# Mutational analysis of a nanobody designed against a DUF6922 domain-containing protein

The starting design was a 118-residue nanobody (VHH), modelled against a largely helical surface of a DUF6922 domain-containing protein from the Microgenomates group. All structures and effects on binding described here were computed, and none was measured. Residues are numbered sequentially along each chain, not by an antibody scheme.

Target sequence: MALPKFLQPCFPSYNVKNLDRNLDRKLIITEILNYGTERDLGWLTKTYSKKDLEQVLSKPEKGVWLKDVLAYWQKILGLKINRNDFQKAILDIHPHF

Starting nanobody: QVQLVETGGGLVQPGGSLKLSCAASGSVSGFVSRGWYRQAPGKQRELVATMMGGYTINSEDSVKGRFTISRDNAKNTVYLQMNSLKPEDTAVYYCNAYSPERGAEEYWGQGTQVTVSS

Folding the sequences together gives this model.
Amino acid sequence: MALPKFLQPCFPSYNVKNLDRNLDRKLIITEILNYGTERDLGWLTKTYSKKDLEQVLSKPEKGVWLKDVLAYWQKILGLKINRNDFQKAILDIHPHF
Amino acid sequence: QVQLVETGGGLVQPGGSLKLSCAASGSVSGFVSRGWYRQAPGKQRELVATMMGGYTINSEDSVKGRFTISRDNAKNTVYLQMNSLKPEDTAVYYCNAYSPERGAEEYWGQGTQVTVSS
């Protein structure tokens, strides 16, 4: 089950043709919440339930999240992400000086 | 430069209805989420209803079935239809918008007063 081509900008390291909505759901939800346009998020909301989104955000993928983005979606969905899990999920984009 | 302006607040009797509007001004594209929050005197600001990608994604339990969030993309405006109003709904209502561009910016309006009083 292929993803719509308009989602391609959310997946710079993948061809959306090769992603599966069920097998790759954690990746798909994560990338679209991090980088998606309103259109992309509209597709996400129509494709996955609120519970699906909550499951992914409650156990966020390590090292891939933008901090302010993860904090925002936590608030909007009314989630309380474990503090250690939240911190481990954050992408470190600042080199250590 | 983004400015959110709420309108439609006012004084209404219990059981009445109001429709709040929040228009965004400026060169605005890229809002991915919109929402309404409220703050009653002496209380913390609380979520009322929020949208993700144009769909309602969360709503506070005490307003479910009475309040509906909606939008008009052509007018860059989000609405809150408030029905069956109760004195407990008295608060300043704030609209919120979120854009992931330029550092994940959250935008807030100045608020509009809603007073439900007999």

In CDR1, V32 packed against target T37, E38, L41 and W73, and S33 hydrogen-bonded to target Y72. In CDR2, M52 lay among the target's hydrophobic L33, L41, L53 and W73, while T50, Y55, I57 and N58 covered the neighbouring surface, including target T45, K50, I76 and L77. From CDR3, Y98 rested on target Y72, A104 touched target D68, and E106 formed a salt bridge with target K75. Framework R71 paired with target E38.

Each round mutated the best design so far and was compared with it. Mutation names refer to nanobody residues.

## Round 1: G53I

G53I, in CDR2, was predicted to diminish binding. The glycine had only grazed target E38, L41 and G42. Isoleucine packed on E38 and made a backbone hydrogen bond to target T45, and nanobody Y55 gained hydrogen bonds. However, nanobody S33 lost its packing on target Y72 and W73, and M52 left target L33, suggesting that the added bulk shifted the binder. The mutation was dropped.

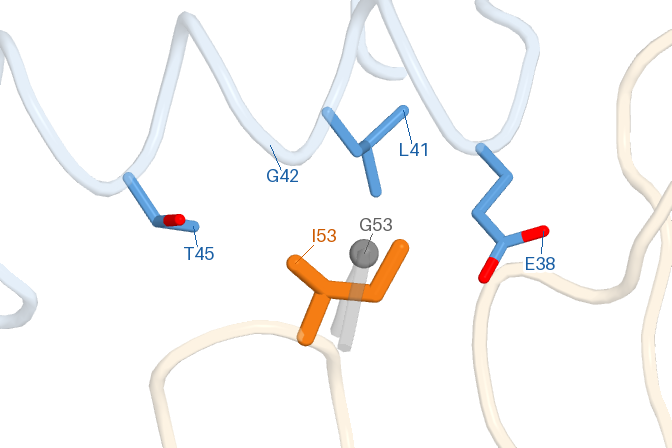
G53I beside target E38, L41, G42 and T45, with the old side chain in gray, the new one in orange and target residues in blue. Dashes in these pictures mark polar contacts in a single prediction; the discussion ignores those that don't recur across predictions.

## Round 2: Y98I

Predicted affinity fell sharply with Y98I, in CDR3, and the mutation was rejected. Tyrosine had packed against target Y72. The variant could not be placed reliably on the target, so no contacts were available to explain the loss.

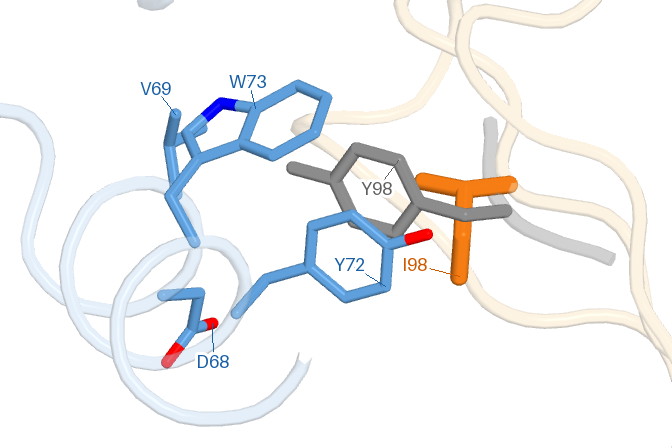
Y98I with target D68, V69, Y72 and W73.

## Round 3: Y98L

Y98L left predicted affinity essentially unchanged and was not kept. Leucine preserved the packing on target Y72 and also reached target W73, while nanobody N96 gained a hydrogen bond to Y72. An aromatic ring therefore seemed dispensable. Leucine and isoleucine are isomers, so their different outcomes pointed to shape: isoleucine branches at the β-carbon, next to the backbone.

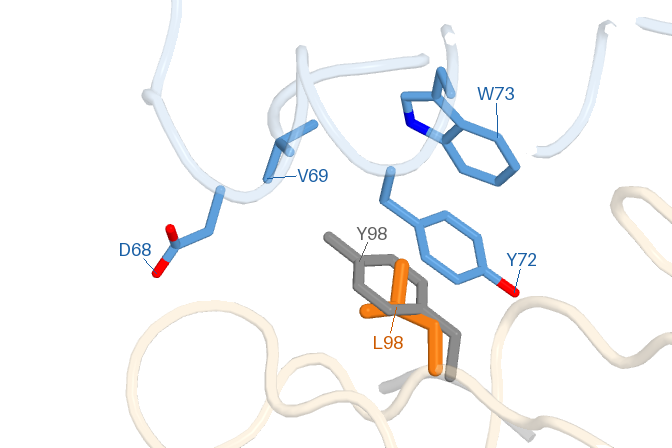
Y98L with target D68, V69, Y72 and W73.

## Round 4: T50W

The CDR2 mutation T50W scored below the starting design and was discarded. Threonine had packed on target I76, whereas tryptophan covered target W73, I76 and L77 and hydrogen-bonded to Y72. Meanwhile, nanobody V32 and S33 lost target W73, and M52 lost target L53. The large ring apparently made its contacts at its neighbours' expense.

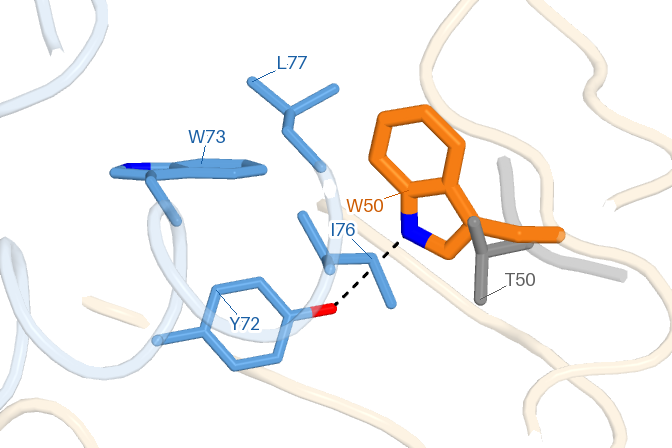
T50W among target Y72, W73, I76 and L77.

## Round 5: N58L

N58L, in CDR2, was expected to make little difference to affinity and was not adopted. Asparagine had hydrogen-bonded to target K50 and the backbone of I76, while leucine made no persistent contact. The loop rearranged: nanobody M52 traded target L33 and L53 for L77, and G54 and Y55 found hydrogen bonds to target T45 and Y48, respectively. These may have offset the loss.

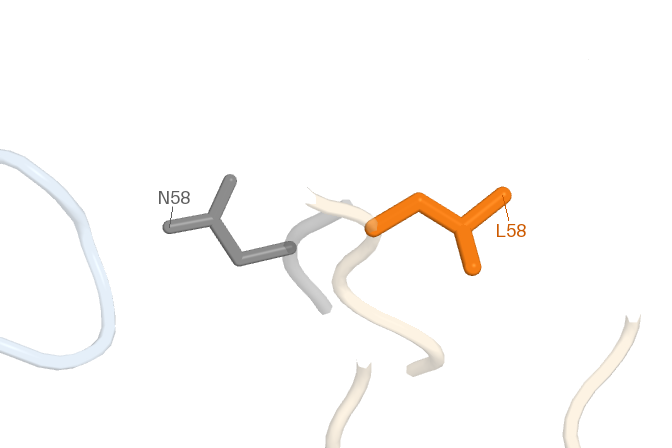
N58L, with the earlier binder laid onto the new pose and no target residue near enough to draw.

## Round 6: Y98F and A104P

Together, the CDR3 mutations Y98F and A104P were predicted to boost binding. Phenylalanine retained the packing on target Y72, proline retained that on target D68, and both added contact with target V69. Removing a hydroxyl and adding a proline ring plausibly suited this nonpolar valine, although the two contributions could not be separated. The double mutant became the best design so far.

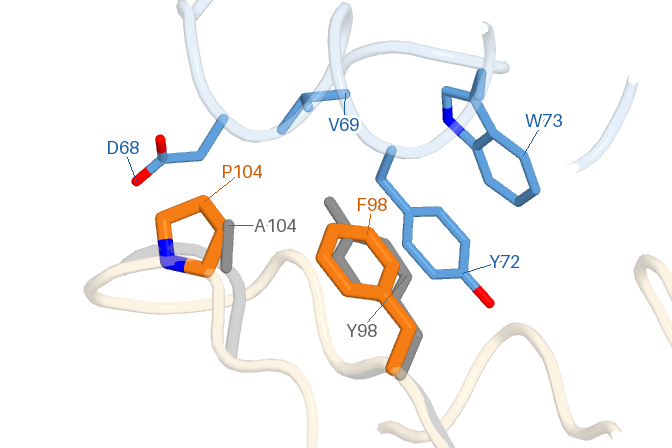
Y98F and A104P with target D68, V69, Y72 and W73.

## Round 7: F31H and V32Y

Combining F31H and V32Y in CDR1 was expected to reduce affinity, and neither was retained. Position 31 stayed at the margin, with phenylalanine brushing target E38 and histidine brushing T37 and E38. Valine had packed on target T37, L41 and W73, but tyrosine only skimmed E38. That lost packing was a likely cause, though the histidine may also have contributed.

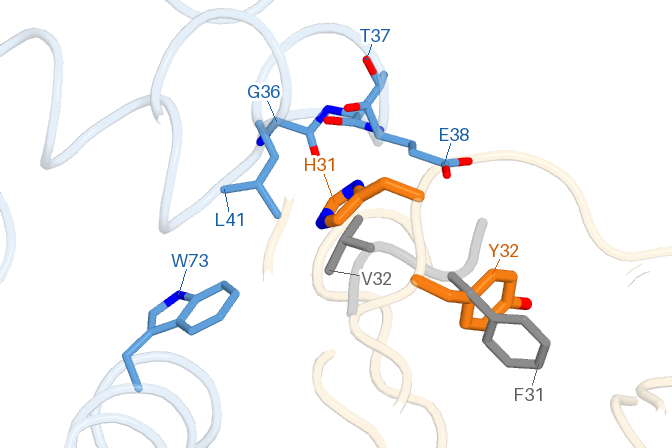
F31H and V32Y near target G36, T37, E38, L41 and W73.

## Round 8: G53D

G53D scored far below the best design so far and was rejected. Where glycine had lightly touched target E38, L41 and G42, aspartate packed on G42, and nanobody S33 lost contact with target W73. Crowding against the helix was a plausible cause, perhaps worsened by placing a negative charge near E38.

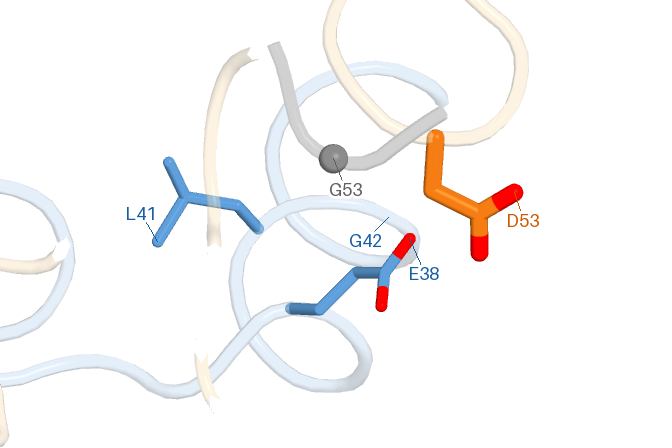
G53D beside target E38, L41 and G42.

## Round 9: G53K

With G53K, predicted affinity fell steeply, so glycine stayed. Unlike glycine, lysine packed on target E38 and formed a salt bridge with it, and its backbone hydrogen-bonded to target T45. These favourable-looking contacts did not explain the result. Since hydrophobic, acidic and basic replacements had all scored lower, limited space or a need for glycine's backbone flexibility seemed more likely than a charge preference.

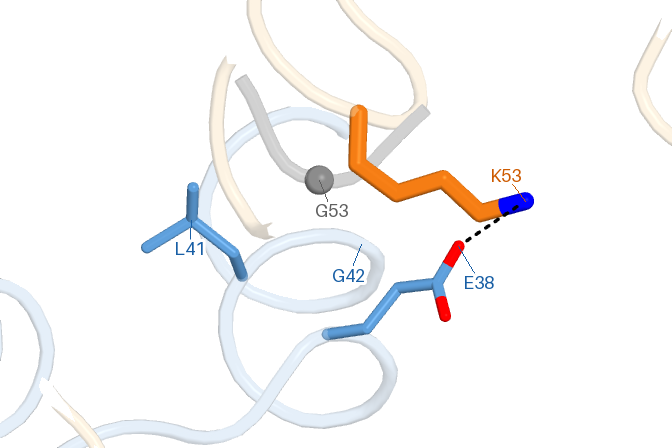
G53K beside target E38, L41 and G42.

## Round 10: F31K

F31K, in CDR1, was predicted to diminish binding and was set aside. Like phenylalanine, lysine made only glancing contact with target E38, forming no salt bridge despite the opposite charge. Nanobody P100 gained packing on target V69. The contacts offered no clear reason for the decline.

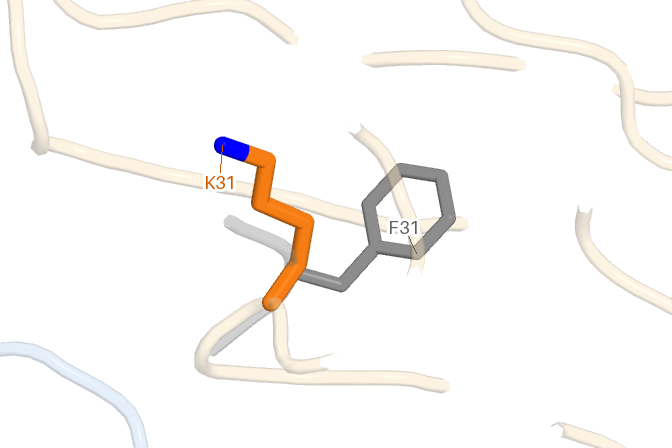
F31K, with no target residue near enough to draw.

## Round 11: I57P

Predicted affinity fell when I57P was introduced into CDR2, and isoleucine was kept. It had packed on target K50 and L77, whereas proline reached only L77. Proline's shorter reach probably cost packing, and its constrained backbone may also have suited this segment poorly.

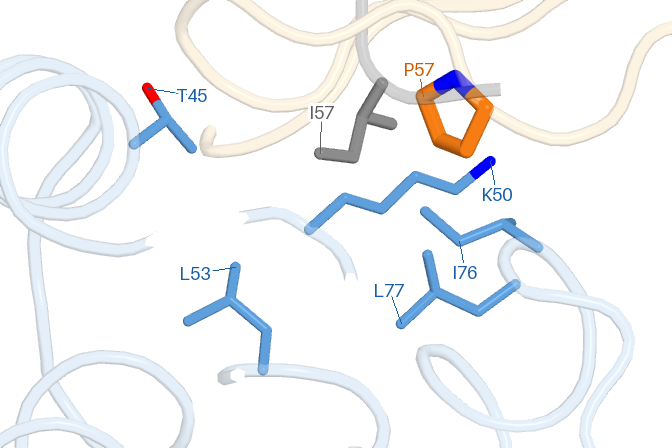
I57P with target T45, K50, L53, I76 and L77.

## Round 12: E106I

The CDR3 mutation E106I was expected to reduce affinity and was not carried forward. Glutamate had packed on target Y72 and formed a salt bridge with target K75, while isoleucine made only marginal contact with Y72. Nanobody F98 gained target W73, but M52 lost target L41. The position appeared to benefit from glutamate's length and negative charge.

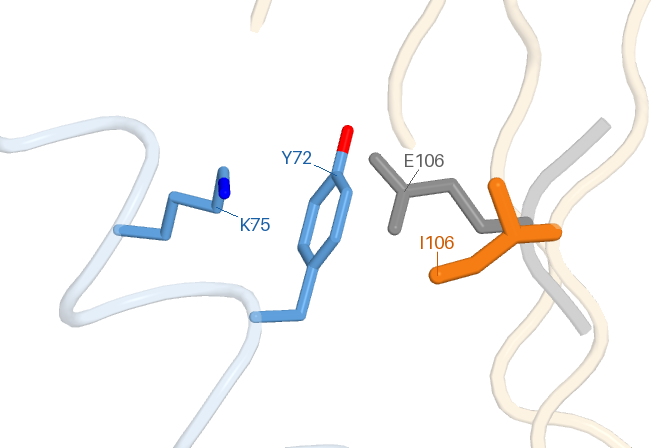
E106I beside target Y72 and K75.

## Round 13: F31I

F31I, in CDR1, was expected to enhance affinity, and it joined the best design so far. Both side chains only brushed target E38, so direct contacts did not account for the gain. An effect of the compact hydrophobic residue on loop conformation was possible but not established.

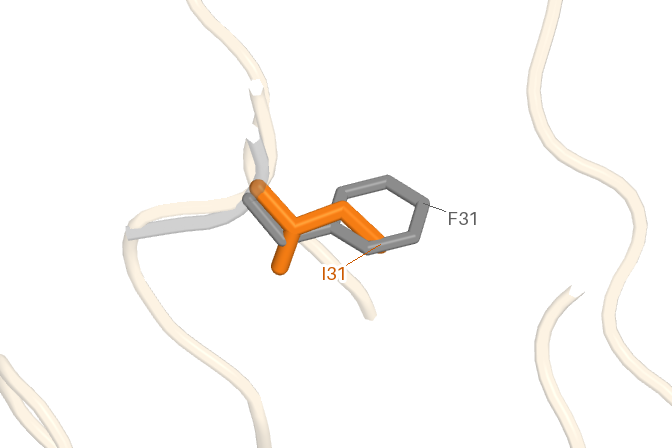
F31I, with no target residue near enough to draw.

## Round 14: P100L

Predicted affinity rose with P100L, in CDR3, and the mutation was carried forward. Proline had been in slight contact with target V69, whereas leucine packed against Y35, a target residue outside the starting interface. The longer nonpolar side chain probably helped by extending the interface onto this aromatic ring.

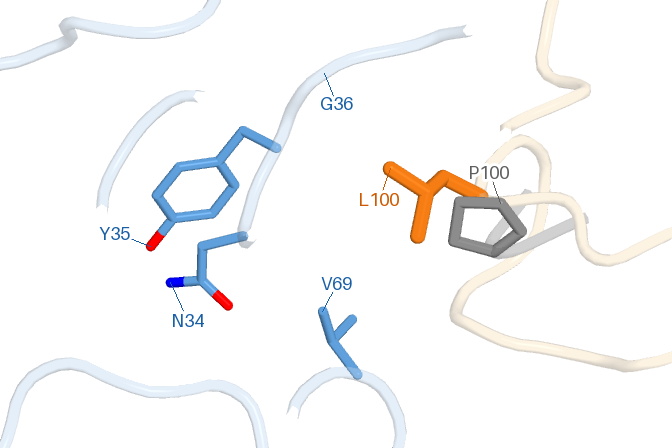
P100L with target N34, Y35, G36 and V69.

## Round 15: G54E and Y55L

The CDR2 pair G54E and Y55L scored about level with the best design so far and was not kept. Glutamate preserved glycine's backbone hydrogen bond to target T45 and added packing on target G42 and K46. Tyrosine had by now been hydrogen-bonding to the backbone of target T45, Y48 and K50 and packing on T45, S49, K50 and L53. Leucine retained only the packing on T45 and K50. Gains at position 54, and a new contact between nanobody M52 and target I76, may have balanced these losses.

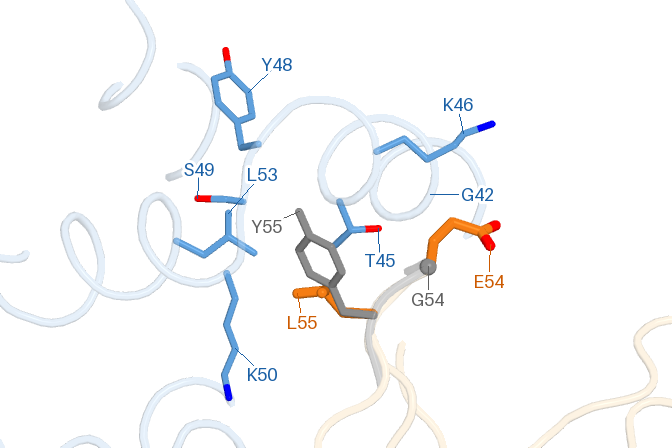
G54E and Y55L with target G42, T45, K46, Y48, S49, K50 and L53.

## Round 16: I31A and L100M

I31A in CDR1 and L100M in CDR3 were jointly predicted to diminish binding, and both were dropped. In the model of the best design so far, I31 packed on target E38 and shared a backbone-to-backbone hydrogen bond with it, but alanine scarcely touched that residue. Methionine kept leucine's contact with target Y35 and added N34 and V69. The contacts pointed towards position 31 as the cause, although neither mutation was tested alone.

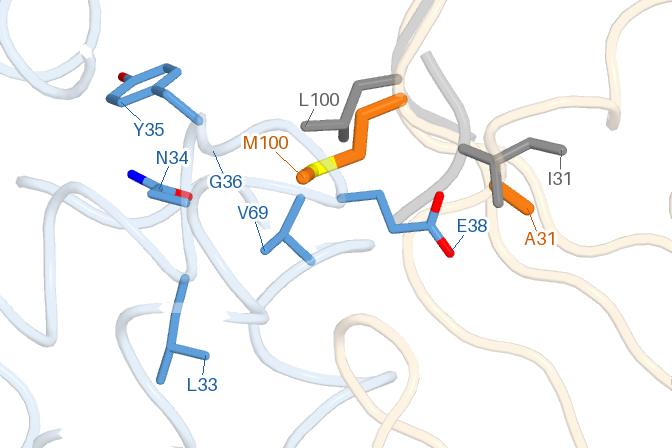
I31A and L100M with target L33, N34, Y35, G36, E38 and V69.

## Round 17: G53H

G53H was expected to reduce affinity greatly and was rejected. Glycine had sat lightly against target L41, G42 and T45. Histidine packed on G42, and nanobody Y55 gained a hydrogen bond to the backbone of target S49. As with the earlier replacements, the result was consistent with too little room for a side chain against this helix.

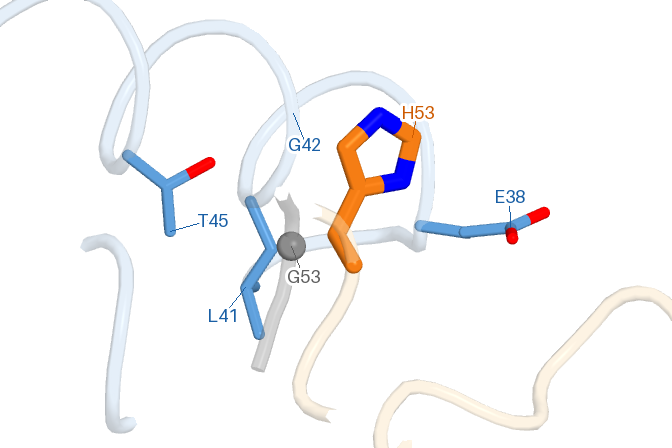
G53H beside target E38, L41, G42 and T45.

## Round 18: G53P and G54R

Predicted affinity fell sharply for G53P combined with G54R, and the pair was discarded. The glycines had lain along the target helix, with G54 hydrogen-bonding to T45 through its backbone. The variant yielded no dependable pose. A rigid proline at the sensitive position 53 was the likelier cause, but a contribution from arginine could not be excluded.

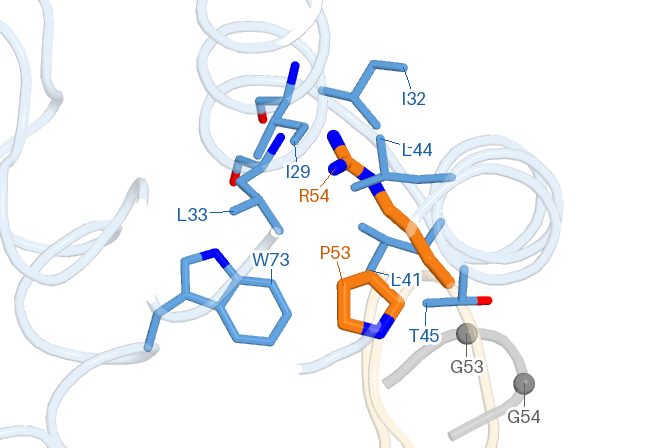
G53P and G54R, with the variant laid onto the earlier design's pose, among target I29, I32, L33, L41, L44, T45 and W73.

## Round 19: F98V

F98V, in CDR3, scored far below the best design so far and was not adopted. Phenylalanine had packed on target V69 and Y72, but valine reached only Y72. Nanobody L100 moved from target Y35 to V69 and W73, S33 lost its packing on target Y72, and M52 lost target L53. Together with Y98I and Y98L, this suggested that β-branched residues fitted position 98 poorly.

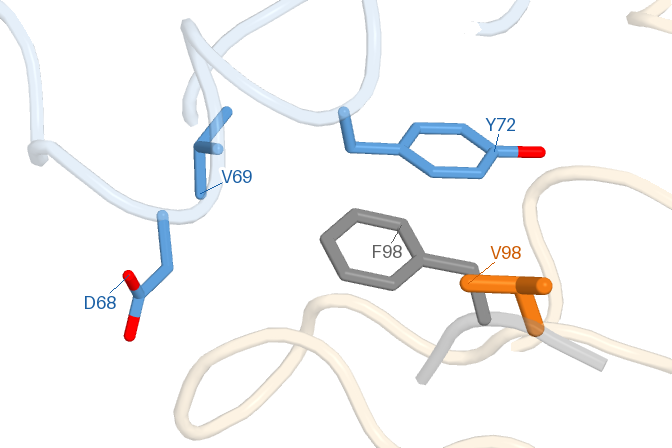
F98V with target D68, V69 and Y72.

## The final design

The best design overall, reached in round 14, carried F31I, Y98F, P100L and A104P. It scored far above the starting design, and its interface was modelled with confidence.

Final nanobody: QVQLVETGGGLVQPGGSLKLSCAASGSVSGIVSRGWYRQAPGKQRELVATMMGGYTINSEDSVKGRFTISRDNAKNTVYLQMNSLKPEDTAVYYCNAFSLERGPEEYWGQGTQVTVSS

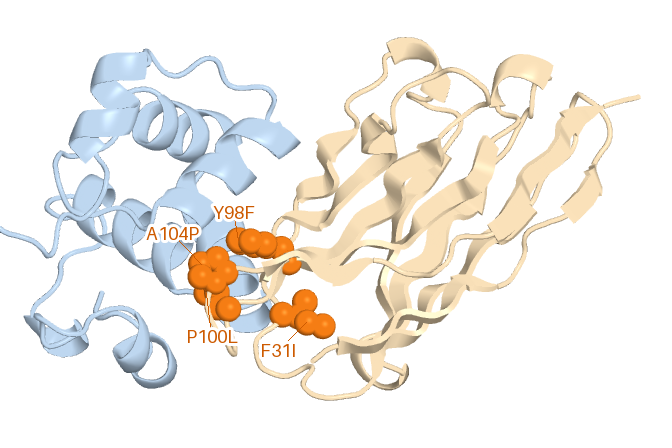
The final complex, with the target in pale blue, the nanobody in pale orange and the side chains that differ from the start as orange spheres.

## What the predictions favoured

The predictions favoured nonpolar packing from CDR3, with L100 on target Y35, F98 on target V69 and Y72, and P104 on target D68 and V69. F98 and P104 were beneficial as a pair, and leucine could stand in for the original tyrosine at position 98. Isoleucine was the preferred residue among those tried at position 31, beside target E38.

The target's hydrophobic patch of L53, W73, I76 and L77 was covered by the nanobody's moderately sized V32, L47, T50, M52 and I57. Around it, nanobody S33 hydrogen-bonded to target Y72, R34 and R71 paired with target E38, and the acidic E106 paired with target K75. Nanobody G54 and Y55 hydrogen-bonded to the target stretch from T45 to K50, although a joint replacement was tolerated.

The predictions argued most strongly against replacing glycine at position 53 or placing a β-branched residue at 98. They also disfavoured tryptophan at 50, proline at 57, lysine at 31 and isoleucine at 106. New contacts alone were a poor guide, since several mutations that added them loosened neighbouring packing and scored lower.